# Shaping a minibinder for a Caulobacter DUF1579 protein

A phenylalanine on a proline-rich loop marks one edge of the site studied here, on the DUF1579 domain-containing protein from Caulobacter. Beside it lie several strands and further loops, mixing nonpolar and charged residues.

Target sequence: MMESLVEARSQLRRLVGIWDGAGKVHPNPFGPDGPTSGRWTFRMDPDDISLIGDYAEERPGGHRFHGHGVLTIDPERLDAIWFWFDTYGFPPIAPARGRWEGDQLILEKTTPRGVGRTLFRVDGDRLQHEASARLAGEETFRQISSMTLARISAAG

The starting binder, with two helices joined by an acidic loop: MEIDVEKLTEEEMRMFLLFMFHNNAFDYFDDDDDDDDDDDYDDERKLLREIYNRYRRNQRRRR

Folding the sequences together gives this model.
Amino acid sequence: MMESLVEARSQLRRLVGIWDGAGKVHPNPFGPDGPTSGRWTFRMDPDDISLIGDYAEERPGGHRFHGHGVLTIDPERLDAIWFWFDTYGFPPIAPARGRWEGDQLILEKTTPRGVGRTLFRVDGDRLQHEASARLAGEETFRQISSMTLARISAAG
Amino acid sequence: MEIDVEKLTEEEMRMFLLFMFHNNAFDYFDDDDDDDDDDDYDDERKLLREIYNRYRRNQRRRR
């Protein structure tokens, strides 16, 4: 059965809501590792074309991290594409890509130097978010952060 | 952010590079040259290139 653009766009609504949670950031040279808290806010744009996400996170030592993303559907390929912007200030030149498989969406961005992976898993009022990557020439993805969140508002 | 590249372990270099996939820094990485010392880059891009080049030298020693 051919998946329509309308059907593909409707699947973006699975993420709509305000989500609060806790997670961790793994050891890294940018700052302290350890427990984090965060909030995802996802809403559809007024025309139901794209999902707009805002993310705020508090890291150990009072460090804060912010970003926002646009999840939308490639109208020719009918896959999801993800543009991410954060406080490090590097706008994306290309999106990550993925499809829903069951309750999860895995978005991957492939470069000559490796692959970045973002995972969202939605199970009712529970959201899991993970960031991982694999350098070219290495065998496995390594997780850099993860978070488990609960939906505190369905309004989007 | 103060990072002394000469003091980073291999794992710390790897984690730095993995984080830089998620902030899109590799979208701006020059594909043509592993040892580029171009003066037109800002400090963050120079640091990424320095760490990447050091990491790749370590990987080459394993052949």

All structures and outcomes are computed by a model that predicts the interface, and none is measured. Each step makes substitutions in the incumbent, the best binder so far. Residues numbered above 63 always belong to the target.

## Ile1, Asn14 and Leu52

What happens with isoleucine in place of Met1, asparagine in place of Arg14 and leucine in place of Tyr52? Predicted affinity is much lower, so the starting design stays. The binder's N-terminus leaves target Phe30, its first helix trades a salt bridge to Glu138 for contact with Leu135, and its second nearly loses Arg113. Any of these losses could matter.

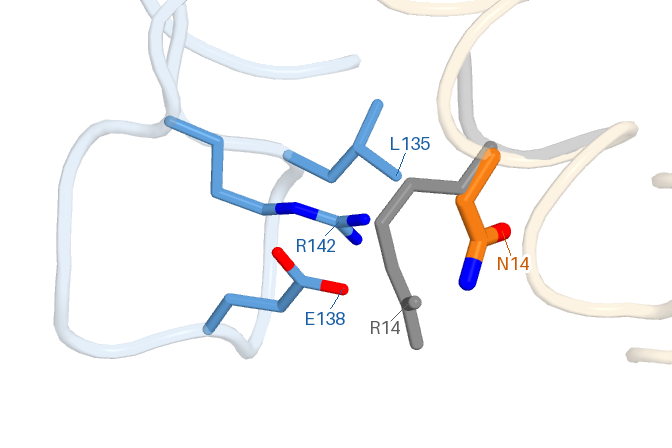
Asparagine in place of Arg14 near Leu135, Glu138 and Arg142, with the old side chain gray, the new one orange and target residues blue. In every panel, a dashed line is a polar contact in that particular model; the text counts only contacts that most of the models share.

## Asp11, Ile19, Ser23 and Val25

How about aspartate in place of Glu11, isoleucine in place of Phe19, serine in place of Asn23 and valine in place of Ala25? This variant is predicted to bind more weakly and is dropped. The shorter Asp11 loses the salt bridge to Arg142, although Ile19 reaches Tyr88, Ser23 hydrogen-bonds to Asp86 and Val25 stays against Phe90. New contacts alone do not guarantee progress.

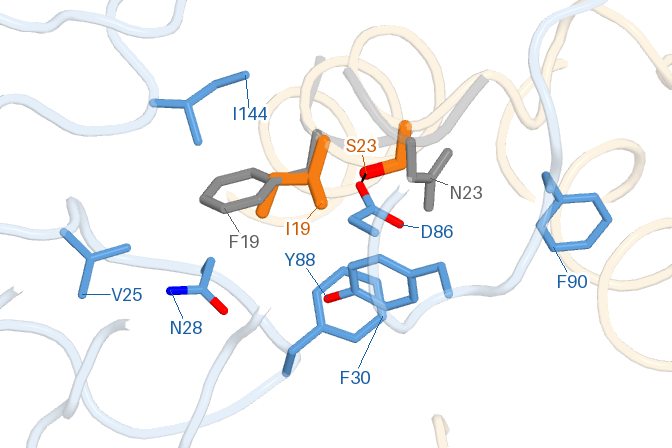
Isoleucine in place of Phe19 and serine in place of Asn23, near target Phe30, Asp86 and Tyr88.

## Ile19, Leu21 and Pro31

What of isoleucine in place of Phe19, leucine in place of Phe21 and proline in place of Asp31? The design is predicted to bind more tightly and becomes the incumbent. In the first helix, Ile19 exchanges target Val25 for Tyr88, while Leu21 leaves Arg113, Ala133 and Leu135 to lie along Thr111, Gly114 and Val115. In the loop, Pro31 rests against Arg113, replacing a salt bridge. Smaller nonpolar side chains may seat the helix better, though no substitution is isolated.

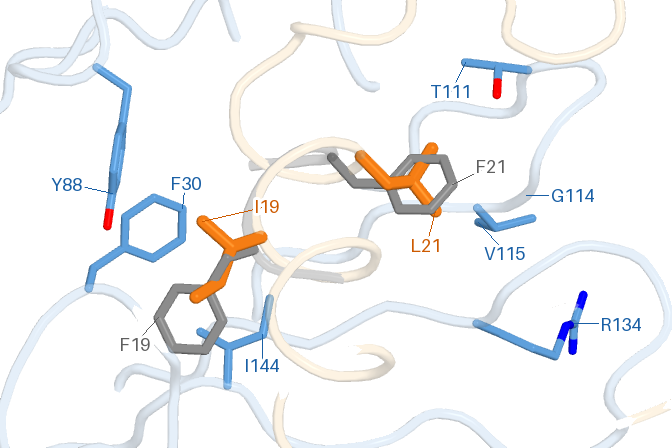
Leucine in place of Phe21 and isoleucine in place of Phe19, with target Phe30, Tyr88, Gly114 and Val115.

## Ser23, Val25 and Gln41

Does anything change with serine in place of Asn23, valine in place of Ala25 and glutamine in place of Tyr41? Predicted affinity is about the same, and the incumbent stays. Ser23 adds its hydrogen bond to Asp86, Val25 touches Phe90 as alanine does, and loop position 41 has no lasting target contact either way.

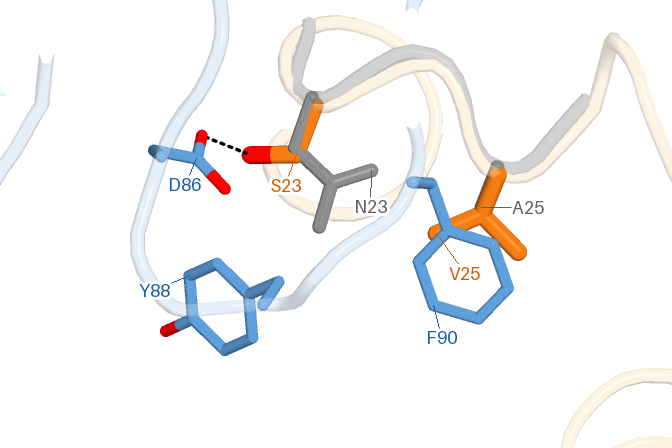
Serine in place of Asn23 and valine in place of Ala25, beside Asp86, Tyr88 and Phe90.

## Val19, Arg22, His27 and Gly56

What follows from valine in place of Ile19, arginine in place of His22, histidine in place of Asp27 and glycine in place of Arg56? The result is expected to be a much weaker binder and is discarded. Val19 loses target Asn28, and Gly56 loses a hydrogen bond to the Ala136 backbone. Arg22 keeps histidine's hydrogen bonds, but His27 gives up both the Lys109 salt bridge and the bond to the Ile93 backbone, possibly loosening the binder's loop.

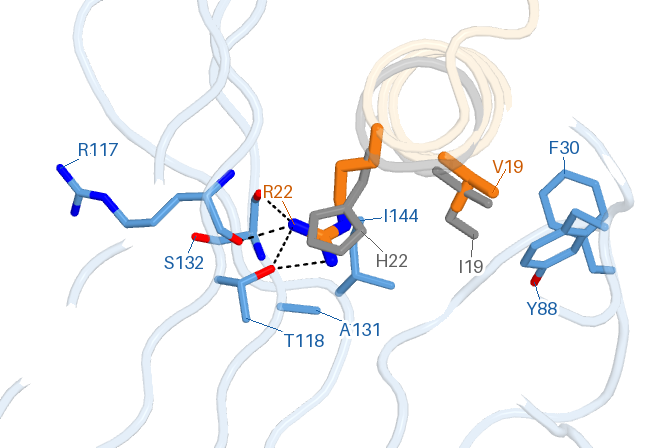
Arginine in place of His22 and valine in place of Ile19, near target Phe30, Arg117, Thr118 and Ile144.

## Ser23, Gln41, Leu44 and Lys59

And serine in place of Asn23, glutamine in place of Tyr41, leucine in place of Glu44 and lysine in place of Gln59? Predicted affinity is higher, and all four are carried forward. On the second helix, two marginal positions now engage: Leu44 nestles against target Phe30, Tyr88 and Phe90, and Lys59 pairs with Glu138. Ser23, again bonded to Asp86, and Gln41 were part of a neutral step, so the gain probably comes from the nonpolar packing, the charge pair or both.

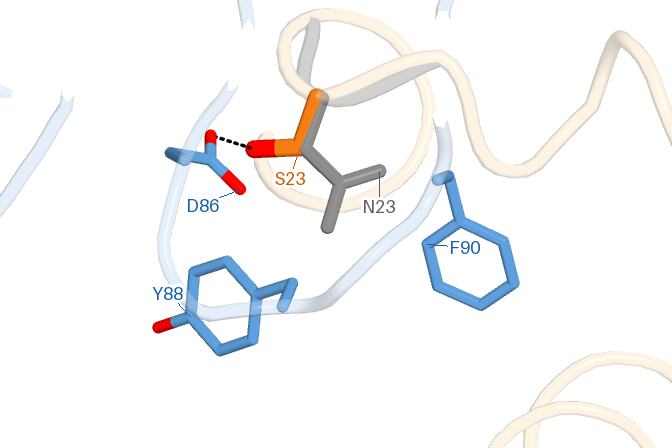
Serine in place of Asn23, with Asp86, Tyr88 and Phe90.

## Leu16, Ile21 and Ser27

How does the binder fare with leucine in place of Phe16, isoleucine in place of Leu21 and serine in place of Asp27? It is predicted to bind much more weakly, leaving the incumbent standing. Leu16 still meets target Pro29 and Phe30, and Ile21 extends to Arg113, Ala133 and Leu135. Uncharged Ser27, however, loses the bonds to Lys109 and Ile93, and binder Leu44 slips off target Phe30 and Tyr88.

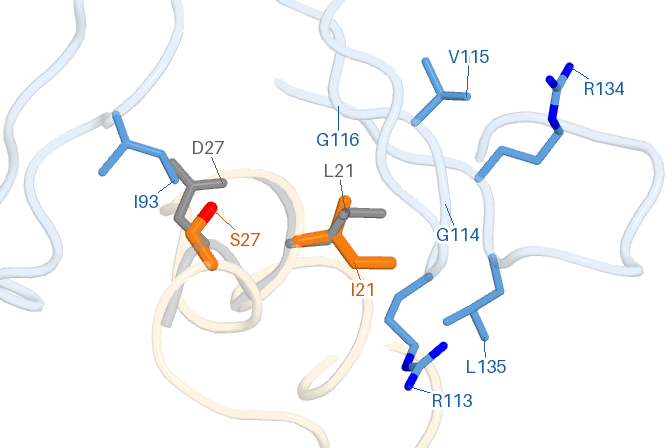
Isoleucine in place of Leu21 and serine in place of Asp27, near Ile93, Arg113 and Val115.

## Leu14, Glu43 and Met56

What comes of leucine in place of Arg14, glutamate in place of Asp43 and methionine in place of Arg56? Predicted affinity barely moves, and none is kept. Leu14 gives up the Glu138 salt bridge but removes a positive charge near Arg142, effects that may offset each other. Both Leu14 and Met56 gain contact with Leu135, while position 43 stays off the interface.

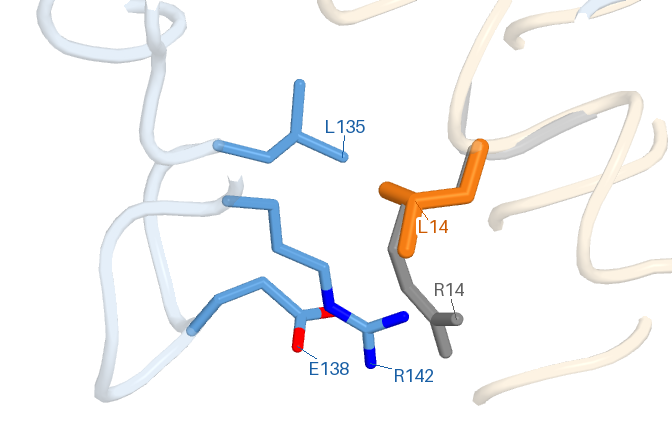
Leucine in place of Arg14, among Leu135, Glu138 and Arg142.

## Pro15, Tyr18, Ile21 and Leu27

What about proline in place of Met15, tyrosine in place of Leu18, isoleucine in place of Leu21 and leucine in place of Asp27? This is expected to be a weaker binder and is set aside. Pro15, an awkward residue within a helix, loses target Asn28 and Ile144. Tyr18 bonds to Glu138 but leaves Arg134 and Leu135. Ile21 again spreads its contacts, while Leu27 cannot pair with Lys109.

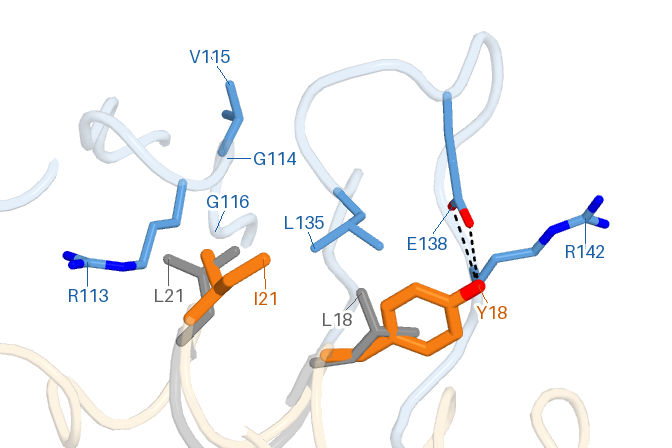
Isoleucine in place of Leu21 and tyrosine in place of Leu18, near Val115, Leu135 and Glu138.

## Asn19, Ile21, Pro23 and Tyr44

Where do asparagine in place of Ile19, isoleucine in place of Leu21, proline in place of Ser23 and tyrosine in place of Leu44 lead? Predicted affinity is far lower, and the incumbent holds. The model cannot place this binder reliably, so its contacts explain nothing. A polar group in a nonpolar patch and a proline in the helix are plausible causes.

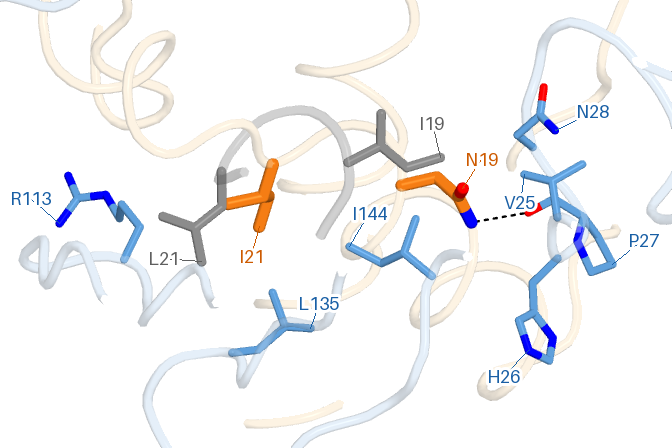
Asparagine in place of Ile19 and isoleucine in place of Leu21, with target Asn28, Arg113 and Ile144.

## Trp14, Tyr16, His18 and Ala24

What is the effect of tryptophan in place of Arg14, tyrosine in place of Phe16, histidine in place of Leu18 and alanine in place of Asn24? The variant is predicted to bind far more weakly and goes no further. Trp14 only grazes Arg142, Tyr16 keeps the old contacts, and His18 puts a polar ring against Leu135 and Ile144. In the loop, Ala24 loses hydrogen bonds to Lys109 and the backbones of Trp84 and Phe90, likely an important anchor.

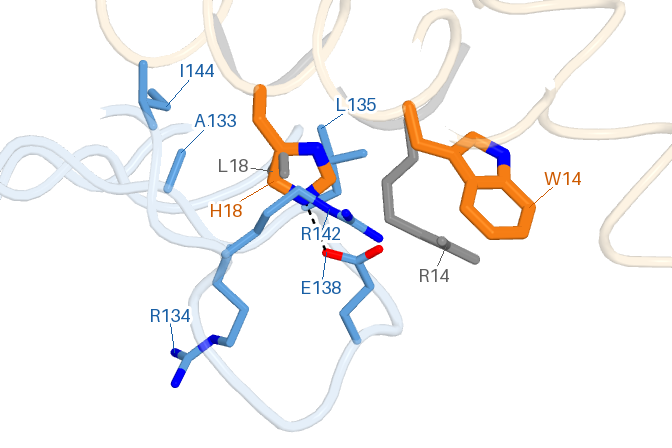
Histidine in place of Leu18 and tryptophan in place of Arg14, near Leu135, Glu138, Arg142 and Ile144.

## Asp12, Met16 and Gln20

How do aspartate in place of Glu12, methionine in place of Phe16 and glutamine in place of Met20 compare? Predicted affinity is lower, so they are dropped. Asp12 settles against target Pro29, and the other two keep their partners, so the contacts explain little. Polar glutamine may suit target Phe30 and Tyr88 less well than methionine.

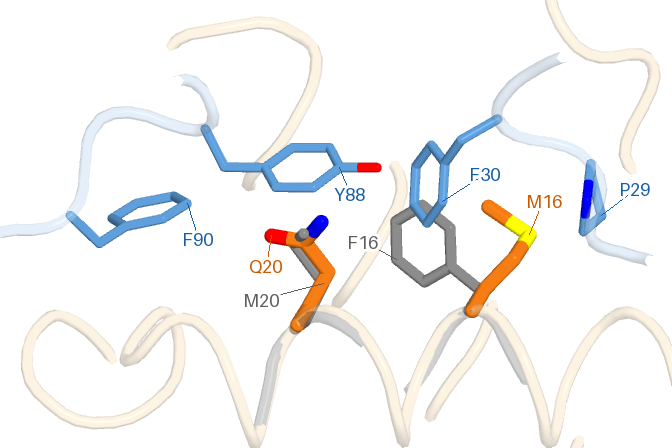
Glutamine in place of Met20 and methionine in place of Phe16, beside target Pro29, Phe30 and Tyr88.

## Ile21, Lys23, Leu26 and Leu31

What results from isoleucine in place of Leu21, lysine in place of Ser23, leucine in place of Phe26 and leucine in place of Pro31? A weaker binder is expected, and the incumbent remains. Lys23 forms a salt bridge with Asp86, and Ile21 and Leu26 keep their partners. But Leu31 scarcely reaches Arg113 and binder Phe29 leaves it, suggesting a less settled loop.

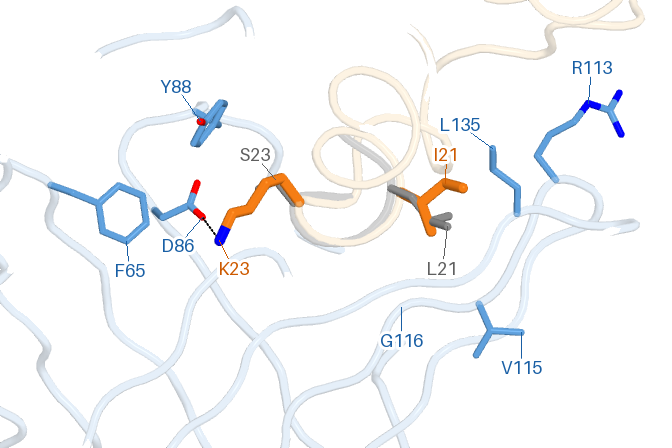
Isoleucine in place of Leu21 and lysine in place of Ser23, near Phe65, Asp86, Tyr88 and Val115.

## Val25, Met26 and Glu43

Do valine in place of Ala25, methionine in place of Phe26 and glutamate in place of Asp43 make a difference? Predicted affinity is essentially unchanged, as is the incumbent. Val25 keeps Phe90, Met26 keeps Arg113, and Glu43 has no stable partner. An aromatic ring seems optional at position 26.

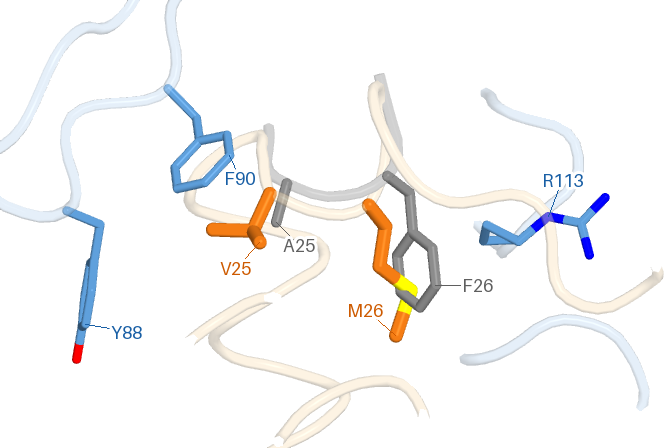
Valine in place of Ala25 and methionine in place of Phe26, with Phe90 and Arg113.

## His12, Leu24, Ala44 and Met56

What happens with histidine in place of Glu12, leucine in place of Asn24, alanine in place of Leu44 and methionine in place of Arg56? The design is predicted to bind more weakly and is not kept. His12 gains target Pro27, Asn28 and Pro29, and Met56 finds no partner. Leu24 resembles asparagine in shape but lacks its hydrogen bonds, and Ala44 falls short of the aromatic cluster. Either loss could be responsible.

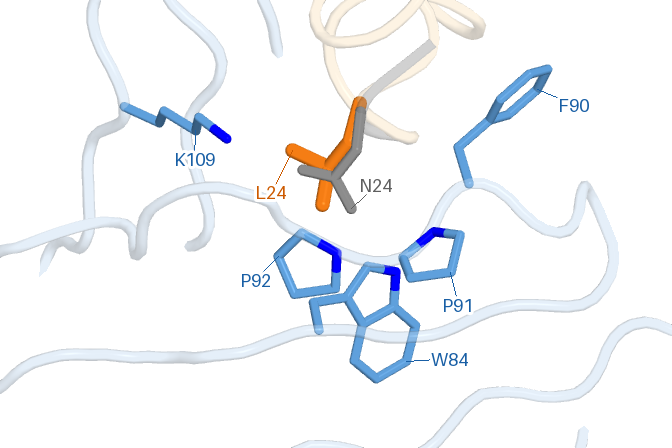
Leucine in place of Asn24, among Trp84, Phe90, Pro92 and Lys109.

## Lys11, Tyr12, Thr27 and Ala29

How about lysine in place of Glu11, tyrosine in place of Glu12, threonine in place of Asp27 and alanine in place of Phe29? Predicted affinity is lower, and the incumbent stays. Lys11 and Tyr12 gain contacts around target Pro27. That apparently does not repay Thr27's lost bonds to Lys109 and Ile93, or Ala29's lost contact with Arg113.

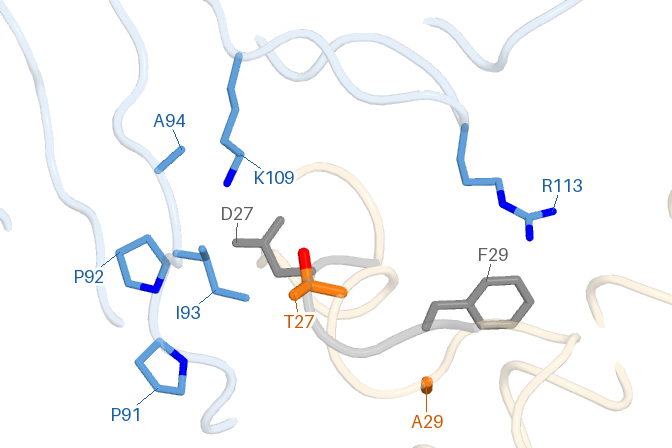
Threonine in place of Asp27 and alanine in place of Phe29, near Ile93, Lys109 and Arg113.

## Asn3, Tyr21, Tyr29 and His55

What follows from asparagine in place of Ile3, tyrosine in place of Leu21, tyrosine in place of Phe29 and histidine in place of Tyr55? This is expected to be a much weaker binder and is discarded. Tyr21 adds hydrogen bonds around Thr111, and Tyr29 keeps Arg113. However, Asn3 leaves target Pro29 and Phe30, and His55 moves from Leu135 and Glu138 to Tyr88, suggesting a displaced second helix.

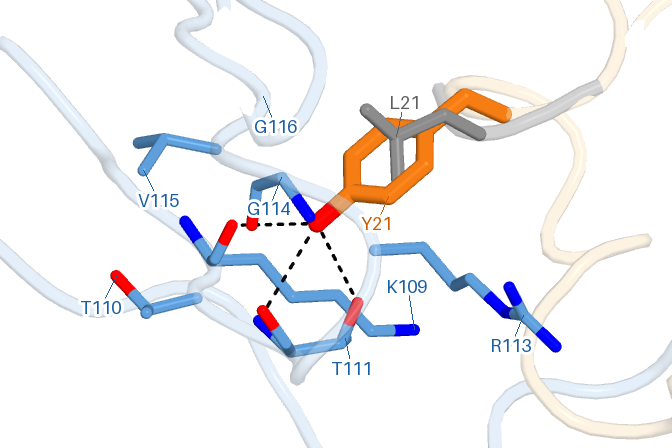
Tyrosine in place of Leu21, with Lys109, Thr111, Arg113 and Gly114.

## What the predictions favor

The best design carries Ile19, Leu21, Ser23, Pro31, Gln41, Leu44 and Lys59, and is predicted to bind much more tightly than the starting design.

Its sequence: MEIDVEKLTEEEMRMFLLIMLHSNAFDYFDPDDDDDDDDDQDDLRKLLREIYNRYRRNKRRRR

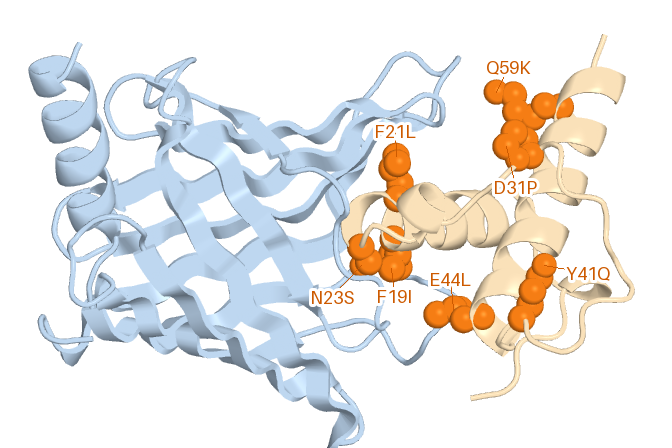
The final complex, with the target pale blue, the binder pale orange and side chains that differ from the start as orange spheres.

Because the substitutions come in groups, these preferences are inferences. The predictions favor medium-sized nonpolar side chains on the binder's helices: Leu18 against Leu135 and Ile144, Leu21 along Gly114 and Val115, and Ile19, Met20 and Leu44 against target Phe30 and Tyr88.

They also favor precise polar anchors, with binder Asn24 and Asp27 holding Lys109 and nearby backbone, His22 bonding to Thr118, and Tyr55 and Lys59 meeting Glu138. Binder positions 14, 25, 26, 41, 43 and 56 appear to tolerate some change.

The predictions argue against removing those anchors, putting polar groups into the nonpolar patches, placing proline in the first helix, or replacing Leu21 with isoleucine or tyrosine, even when doing so adds contacts.